Editing a nanobody against a DUF4280 protein

The surface this nanobody covers is mostly loop: a stretch rich in greasy side chains, another running through a proline and a glycine, and a small patch beside them, with a little strand at the edge. It belongs to a DUF4280 domain-containing protein from Actinomycetes. Every structure and outcome here is a model's prediction, plausible but untested by experiment.

Target sequence: MPGYLLTTATVATCPHGGSASFTASQDRVLADGAPVLVVSDSTTIAGCPFMVGNVASPCTTVRWQAPAVRVTAGDPVLLDTSVGLCLSAASAPQGTLQISTNQSKVEGT

Starting nanobody: QVQLQESGGGLVQAGGSLRLSCAASGRTDSIEDMGWFRQAPGKEREFVAAVFWIGGTTYYADSVKGRFTISRDNAKNTVFLQMNSLKPEDTAVYYCAGARLPPNLTDESSYDYWGKGTQVTVSS

Computed backbone of the complex, before any changes:
């Protein structure tokens, strides 16, 4: 399925309102002027207020699934069709990353 | 926009089992978790269980752990609550609920969509 490449300029949040921060492992392959992200890149979440009863369970990291099949930048690139699982500190999935802004010029498969 | 329809309630003897179903229609990619709440006569509505649609993480109220199991059939947009070893104190109206994302999973105010409820009565 074609999708637009994710970059360091992508704006995304966990479903509870925590903000994603992307660390690109490379700065040579760009989309719309920003480094593209690959499946092995670190994505962290800050400021997630998620609670289960009286116990805080903030999202802290993202585990990526469904990266591009054909397009790589050392590793498969991430697309806006990729799935970012938002994980608690105990690595429990508790929602999917919500992309609010992404470039719309460069697609891949 | 999203409609939730519960089924499977009824009368059962203590120690028995029931399986509740909740079918979501009109739902698309906006709901992140589905859950069950219940309200006994004269009491506030309380959290029972929830499951995340992606990843399948589940949570249970302490009063039902080990007896109730929540599950989801992604292909049919349906959530189930398998209730085993039922007790008279489980008697309540059970509500299906869906959240785009709650800041607190067990707080009913975090849920955006609600079913009409199905009665479960457990006789001694």
């Amino acid at each position: 399925m074609p999708g637009y490449l994710l970059t360091t300029a992508t704006v995304a949040t966990c479903p509870h309102g925590g903000s994603a921060s992307f660390t690109a492992s490379q700065d040579r392959v760009l989309a719309d002027g920003a480094p593209v992200l690959v499946v092995s890149d670190s994505t962290t979440i800050a400021g997630c207020p998620f609670m289960v009863g009286n116990v805080a369970s903030p999202c802290t990291t993202v585990r990526w699934q469904a990266p591009a099949v054909r397009v790589t930048a050392g590793d498969p690139v991430l697309l806006d069709t990729s799935v970012g699982l938002c994980l608690s500190a105990a690595s429990a999935p508790q929602g999917t990353l919500q992309i609010s802004t992404n470039q719309s010029k460069v697609e891949g498969t | 926009q999203v409609q939730l329809q519960e089924s499977g309630g009824g009368l059962v003897q203590a120690g028995g089992s029931l399986r509740l179903s909740c079918a979501a229609s009109g739902r698309t990619d906006s709901i992140e978790d589905m859950g069950w709440f219940r309200q006994a006569p004269g009491k506030e509505r309380e959290f029972v269980a929830a499951v995340f649609w992606i990843g399948g993480t589940t949570y249970y109220a302490d009063s039902v752990k080990g007896r109730f199991t929540i599950s989801r059939d992604n292909a049919k947009n349906t959530v189930f609550l398998q209730m085993n070893s039922l007790k008279p104190e489980d008697t309540a109206v059970y509500y299906c609920a869906g959240a785009r994302l709650p800041p607190n999973l067990t707080d009913e105010s975090s849920y955006d969509y609600w079913g009409k409820g199905t009665q479960v009565t457990v006789s001694s």

Residues are numbered sequentially along each chain, with no antibody numbering scheme. Each step makes one edit to the nanobody and is compared with the running best, initially the starting design.

Does tyrosine in place of Gly55 give a tighter hold on the target? This CDR2 glycine only grazes the target's Pro93. Prediction: seemingly not; the grip loosens greatly. The variant has no reliable placement on the target. The ring may be too bulky, or the loop may need glycine's backbone freedom.

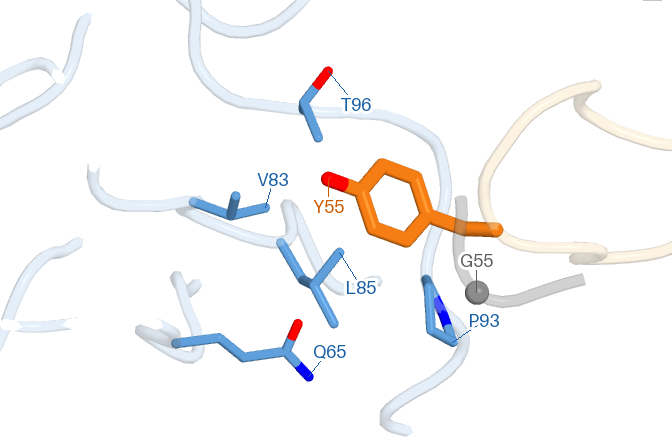
Tyrosine in place of Gly55 near the target's Leu85, Pro93 and Thr96, with the old residue gray, the new one orange and the target blue. Only one of the repeated predictions is pictured each time, with dashes for its possible hydrogen bonds; only those that persist from model to model count as bonds in the text.

What happens with lysine in place of Asn104? This CDR3 asparagine rests against the target's Met51 and Gly53 and hydrogen bonds to the Gly53 backbone. Prediction: binding falls sharply. No dependable pose emerges, perhaps because long, flexible lysine cannot reproduce that short-range bond.

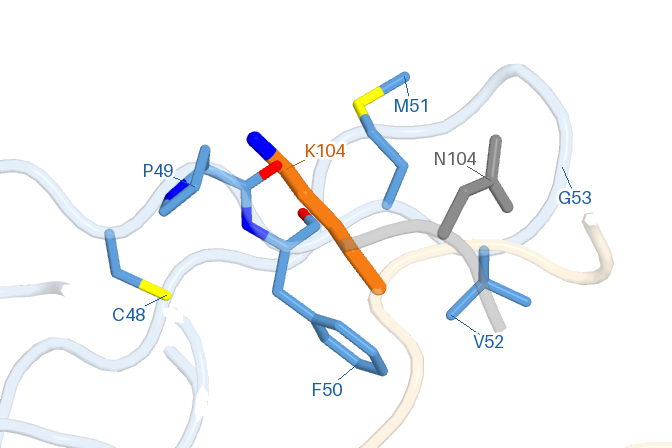
Lysine in place of Asn104, overlaid on the earlier pose beside the target's Met51, Val52 and Gly53.

Does phenylalanine in place of Thr106 reduce affinity? The threonine, also in CDR3, touches the target's Val52 and Gly53 and bonds to the Gly53 backbone. Prediction: yes, affinity seems to drop steeply. The complex becomes uncertain. Phenylalanine has no hydroxyl to offer the backbone and probably crowds the loop.

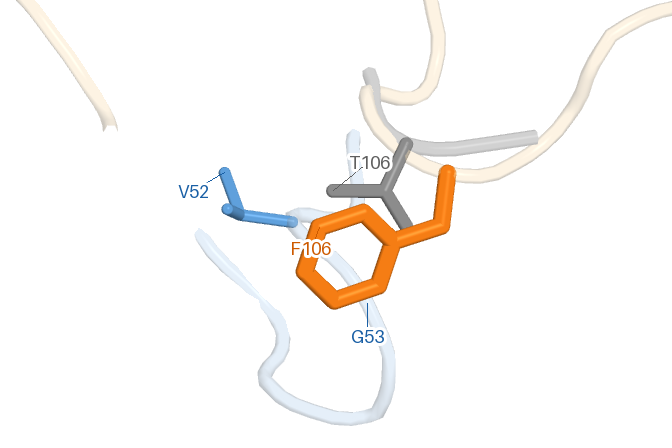
Phenylalanine in place of Thr106, overlaid on the earlier pose beside the target's Val52 and Gly53.

Is a variant with leucine in place of Asn104 stronger or weaker than the running best? It gives up the amide that sits against the target's Met51 and bonds to Gly53. Prediction: much weaker. Again the model cannot place the nanobody with confidence. Leucine is close to asparagine in size, which suggests that the polar group matters.

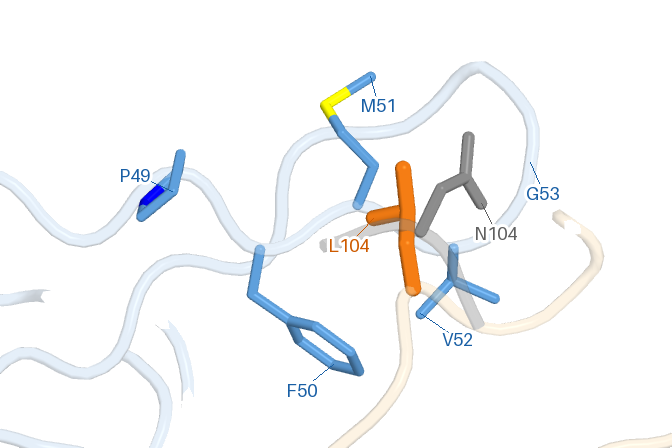
Leucine in place of Asn104, overlaid on the earlier pose beside the target's Met51 and Gly53.

Does tyrosine in place of Phe52 tighten the hold? This CDR2 ring lies against the target's Phe50, Gln94 and Gly95. Prediction: seemingly not; the hold is far looser. One added hydroxyl leaves the pose unresolved, hinting at a snug site with no room or partner for a polar tip.

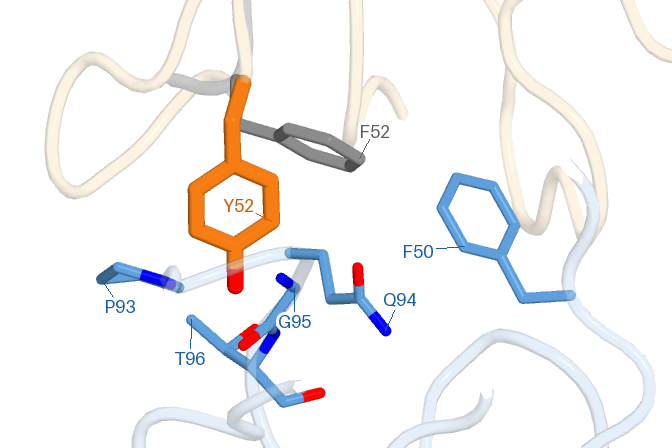
Tyrosine in place of Phe52, overlaid on the earlier pose near the target's Phe50, Gln94 and Gly95.

What does isoleucine in place of Phe52 do to binding? It removes the ring from that same spot between the target's Phe50, Gln94 and Gly95. Prediction: binding decreases. This pose is also doubtful. A branched side chain, though greasy, probably covers the glycine-containing loop less well than a flat ring.

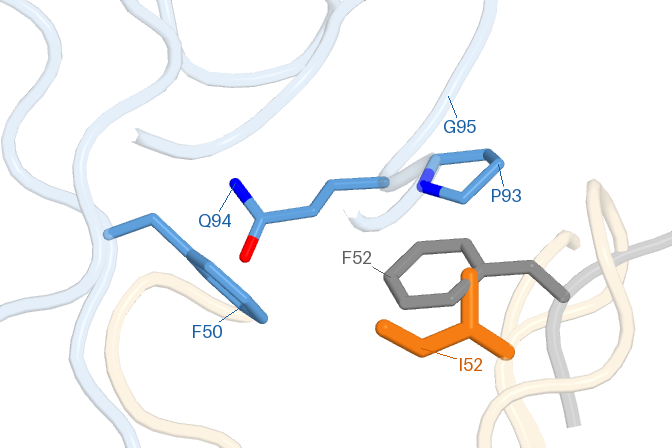
Isoleucine in place of Phe52 near the target's Phe50, Gln94 and Gly95.

Does tyrosine in place of Pro103 lower affinity? This CDR3 proline makes a backbone-to-backbone hydrogen bond with the target's Met51. Prediction: no, affinity seems to rise greatly. Tyrosine keeps the bond and reaches the target's Pro49, while the nanobody's Glu32 picks up the target's Gly95. The larger side chain likely covers surface that proline leaves bare. This variant becomes the running best.

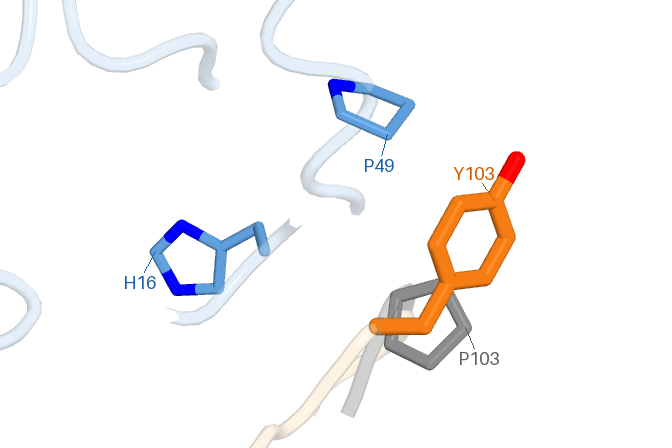
Tyrosine in place of Pro103 beside the target's His16 and Pro49.

On this new background, is tyrosine in place of Gly55 stronger or weaker? The glycine still just brushes the target's Pro93. Prediction: much weaker. The pose is again unreliable, so the gain in CDR3 does not appear to offset a disturbed CDR2.

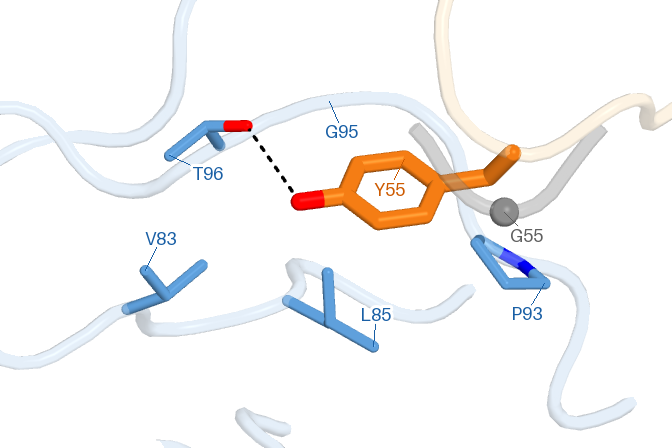
Tyrosine in place of Gly55 near the target's Leu85, Pro93 and Gly95.

Does lysine in place of Asn104 now grip more tightly? The asparagine still meets the target's Met51 and bonds to Gly53. Prediction: seemingly not; the grip slackens a great deal. This time there is a pose to read. Lysine touches Met51 but loses Gly53 altogether, and the nanobody's Glu32 slips off the target's Gly95. That supports the backbone bond as asparagine's main contribution.

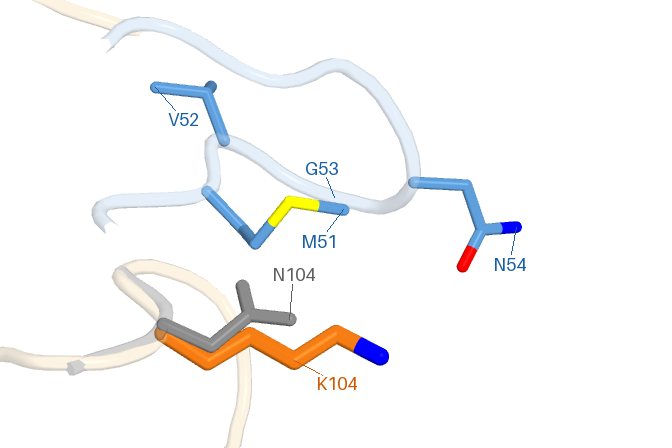
Lysine in place of Asn104 beside the target's Met51, Val52 and Gly53.

What happens with tyrosine in place of Asp33? This CDR1 aspartate has no lasting contact with the target. Prediction: binding increases. Tyrosine hydrogen bonds to the backbone of the target's Gln94, and its neighbours shift. The nanobody's Phe52 trades the target's Phe50 for Leu85 and Pro93, and Leu101 gains the target's Gln98, while Glu32 loses Gly95 and Ile54 eases off Leu85. A ring probably fills space that the short acid cannot. The edit joins Tyr103 in the running best.

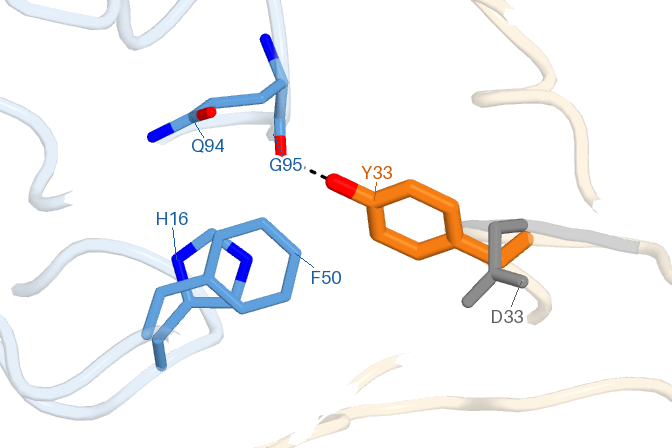
Tyrosine in place of Asp33 near the target's Phe50, Gln94 and Gly95.

Does isoleucine in place of Tyr103 cost affinity? By now the tyrosine's only steady contact is its backbone bond to the target's Met51. Prediction: no, affinity seems to increase. Isoleucine retains that bond and nestles against the target's His16 and Pro49, and the nanobody's Asn104 settles against Gly53. A compact hydrophobic side chain apparently fits between those two rings better. The running best now carries Tyr33 and Ile103.

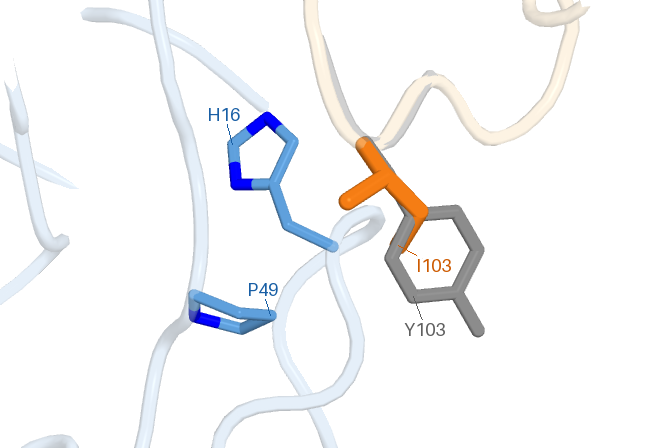
Isoleucine in place of Tyr103 beside the target's His16 and Pro49.

Is phenylalanine in place of Tyr33 stronger or weaker? It removes the hydroxyl that bonds to the target's Gln94 backbone. Prediction: neither, about on par. The ring leans on the target's Phe50 and Gln94, while the nanobody's Pro102 and Leu105 gain the target's His16 and Val52 respectively. Packing seems able to stand in for the bond. Tyr33 stays.

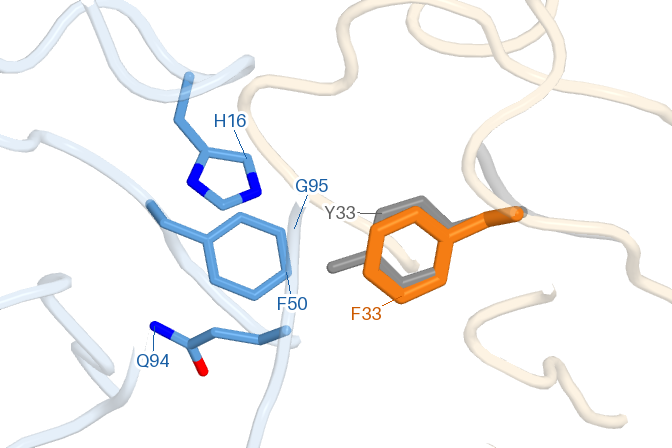
Phenylalanine in place of Tyr33 near the target's Phe50 and Gln94.

Does valine in place of Arg100 hold on more tightly? This CDR3 arginine hardly reaches the target's Pro15. Prediction: seemingly not; the grip stays similar. Valine is just as marginal there, so neither length nor charge appears to count for much. Arg100 is kept.

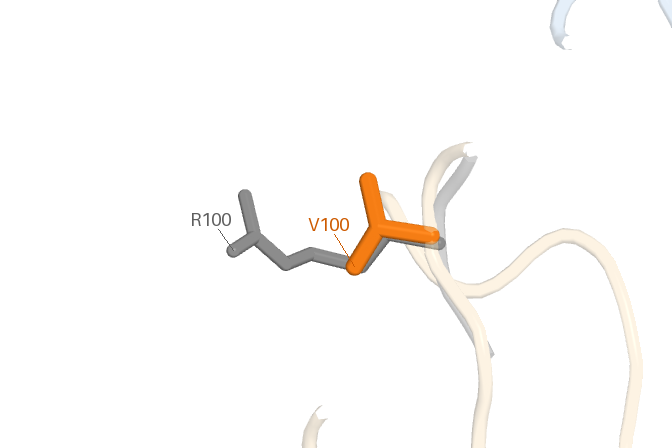
Valine in place of Arg100, with no target residue near enough to be drawn.

What follows from serine in place of Thr106? The threonine contacts the target's Val52 and Gly53 and bonds to the latter's backbone. Prediction: binding stays put. Serine preserves the bond but gives up the packing, and the nanobody's Leu105 takes up Val52. Set beside the phenylalanine result, this suggests a small hydroxyl-bearing residue is enough. Thr106 remains.

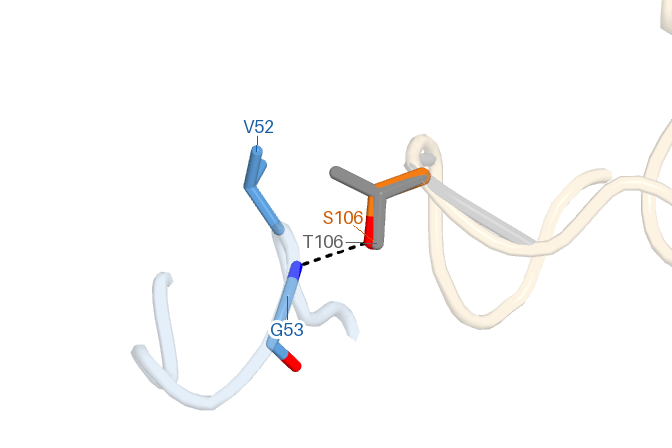
Serine in place of Thr106 beside the target's Val52 and Gly53.

Does lysine in place of Phe52 reduce affinity? The ring now sits against the target's Leu85, Pro93, Gln94 and Gly95. Prediction: yes, it seems to fall a long way. No convincing pose is found. Lysine removes the flat surface and likely brings a charge into a site with nothing to balance it.

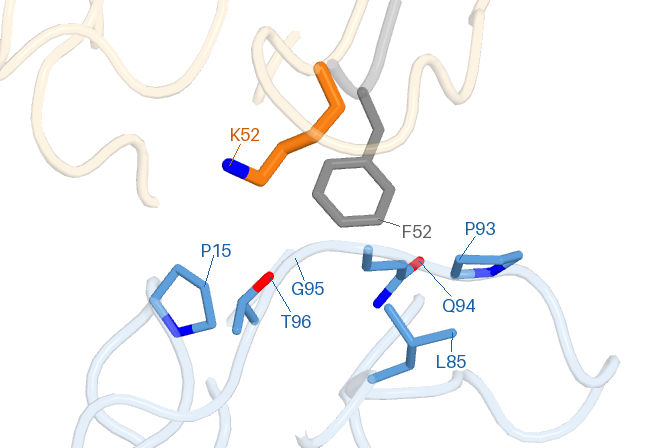
Lysine in place of Phe52 near the target's Leu85, Pro93, Gln94 and Gly95.

Is methionine in place of Ile54 stronger or weaker? This CDR2 isoleucine now only skims the target's Leu85 and Thr96. Prediction: neither, roughly level. Methionine makes firmer contact with Leu85, but that brings no clear gain, perhaps because the spot is peripheral. Ile54 stays.

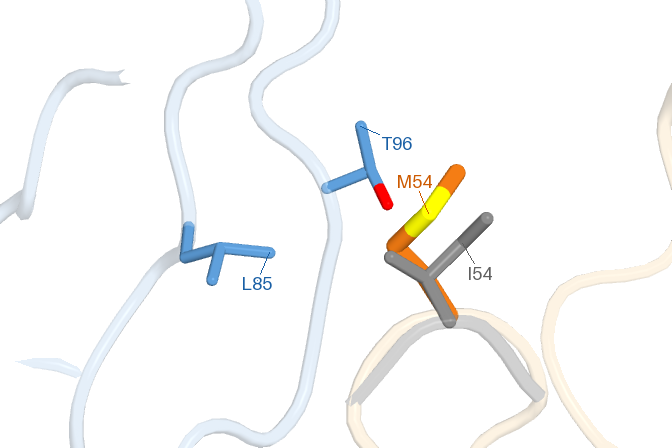
Methionine in place of Ile54 beside the target's Leu85 and Thr96.

Does glutamine in place of Tyr33 tighten the grip? The tyrosine reaches the backbone of the target's Gln94. Prediction: seemingly not; the grip loosens sharply. Glutamine finds no stable contact, and the nanobody's Phe52 and Leu101 lose the target's Leu85 and Gln98. New contacts from the nanobody's Pro102 to His16 and Phe50, and from Leu105 to Val52, do not compensate. With tyrosine and phenylalanine both ahead of aspartate and glutamine, the ring looks like the useful feature.

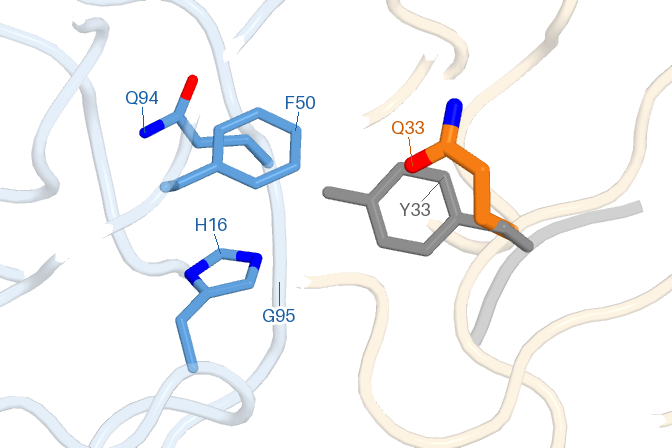
Glutamine in place of Tyr33 near the target's Phe50, Gln94 and Gly95.

What happens with serine in place of Gly55? The glycine has only its faint contact with the target's Pro93. Prediction: binding decreases. Serine does press against Pro93, so contacts alone do not explain the loss. Since both small and large replacements fare worse, the loop may need a backbone shape that glycine adopts most easily.

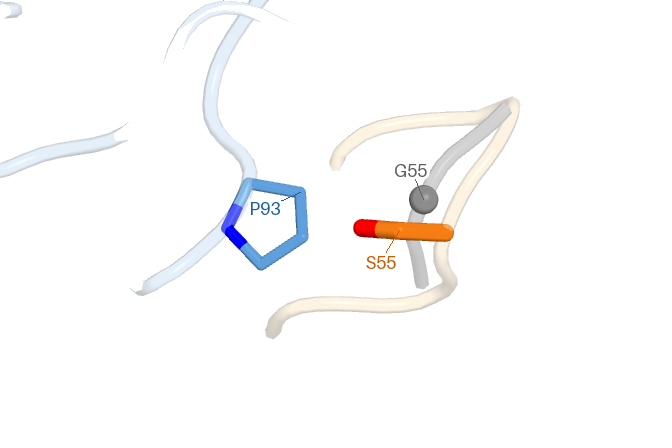
Serine in place of Gly55 beside the target's Pro93.

The best design overall carries tyrosine in place of Asp33 and isoleucine in place of Pro103. It is predicted to bind far better than the starting nanobody, with a confidently modelled interface.

Final nanobody: QVQLQESGGGLVQAGGSLRLSCAASGRTDSIEYMGWFRQAPGKEREFVAAVFWIGGTTYYADSVKGRFTISRDNAKNTVFLQMNSLKPEDTAVYYCAGARLPINLTDESSYDYWGKGTQVTVSS

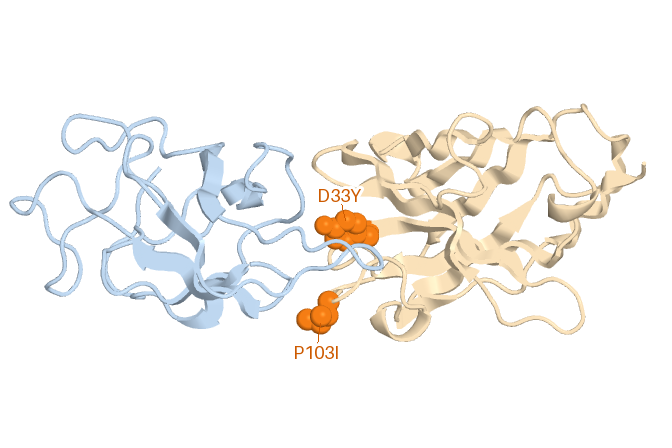
The final complex, with the target pale blue, the nanobody pale orange and the side chains changed from the start as orange spheres.

The predictions favor a binder that hydrogen bonds to this target's exposed loop backbone and fits hydrophobic side chains around those bonds. In CDR3, the backbones of Ile103 and Leu105 pair with the target's Met51, while Asn104 and Thr106 bond to its Gly53. Position 103 does best with a compact greasy side chain against the target's His16 and Pro49, position 104 with asparagine, and position 106 with threonine or serine.

Along the target's Pro93 to Gly95, the favored residues are tyrosine or phenylalanine at nanobody position 33, phenylalanine at 52 and glycine at 55. The nanobody's Glu32, Thr57, Tyr59, Leu101 and Leu105 also contact the target but are never varied, and positions 54 and 100 tolerate the one alternative each receives. The predictions argue against a side chain at 55, bulk at 106, lysine or leucine at 104, a polar residue without a ring at 33, and even a modest change to Phe52.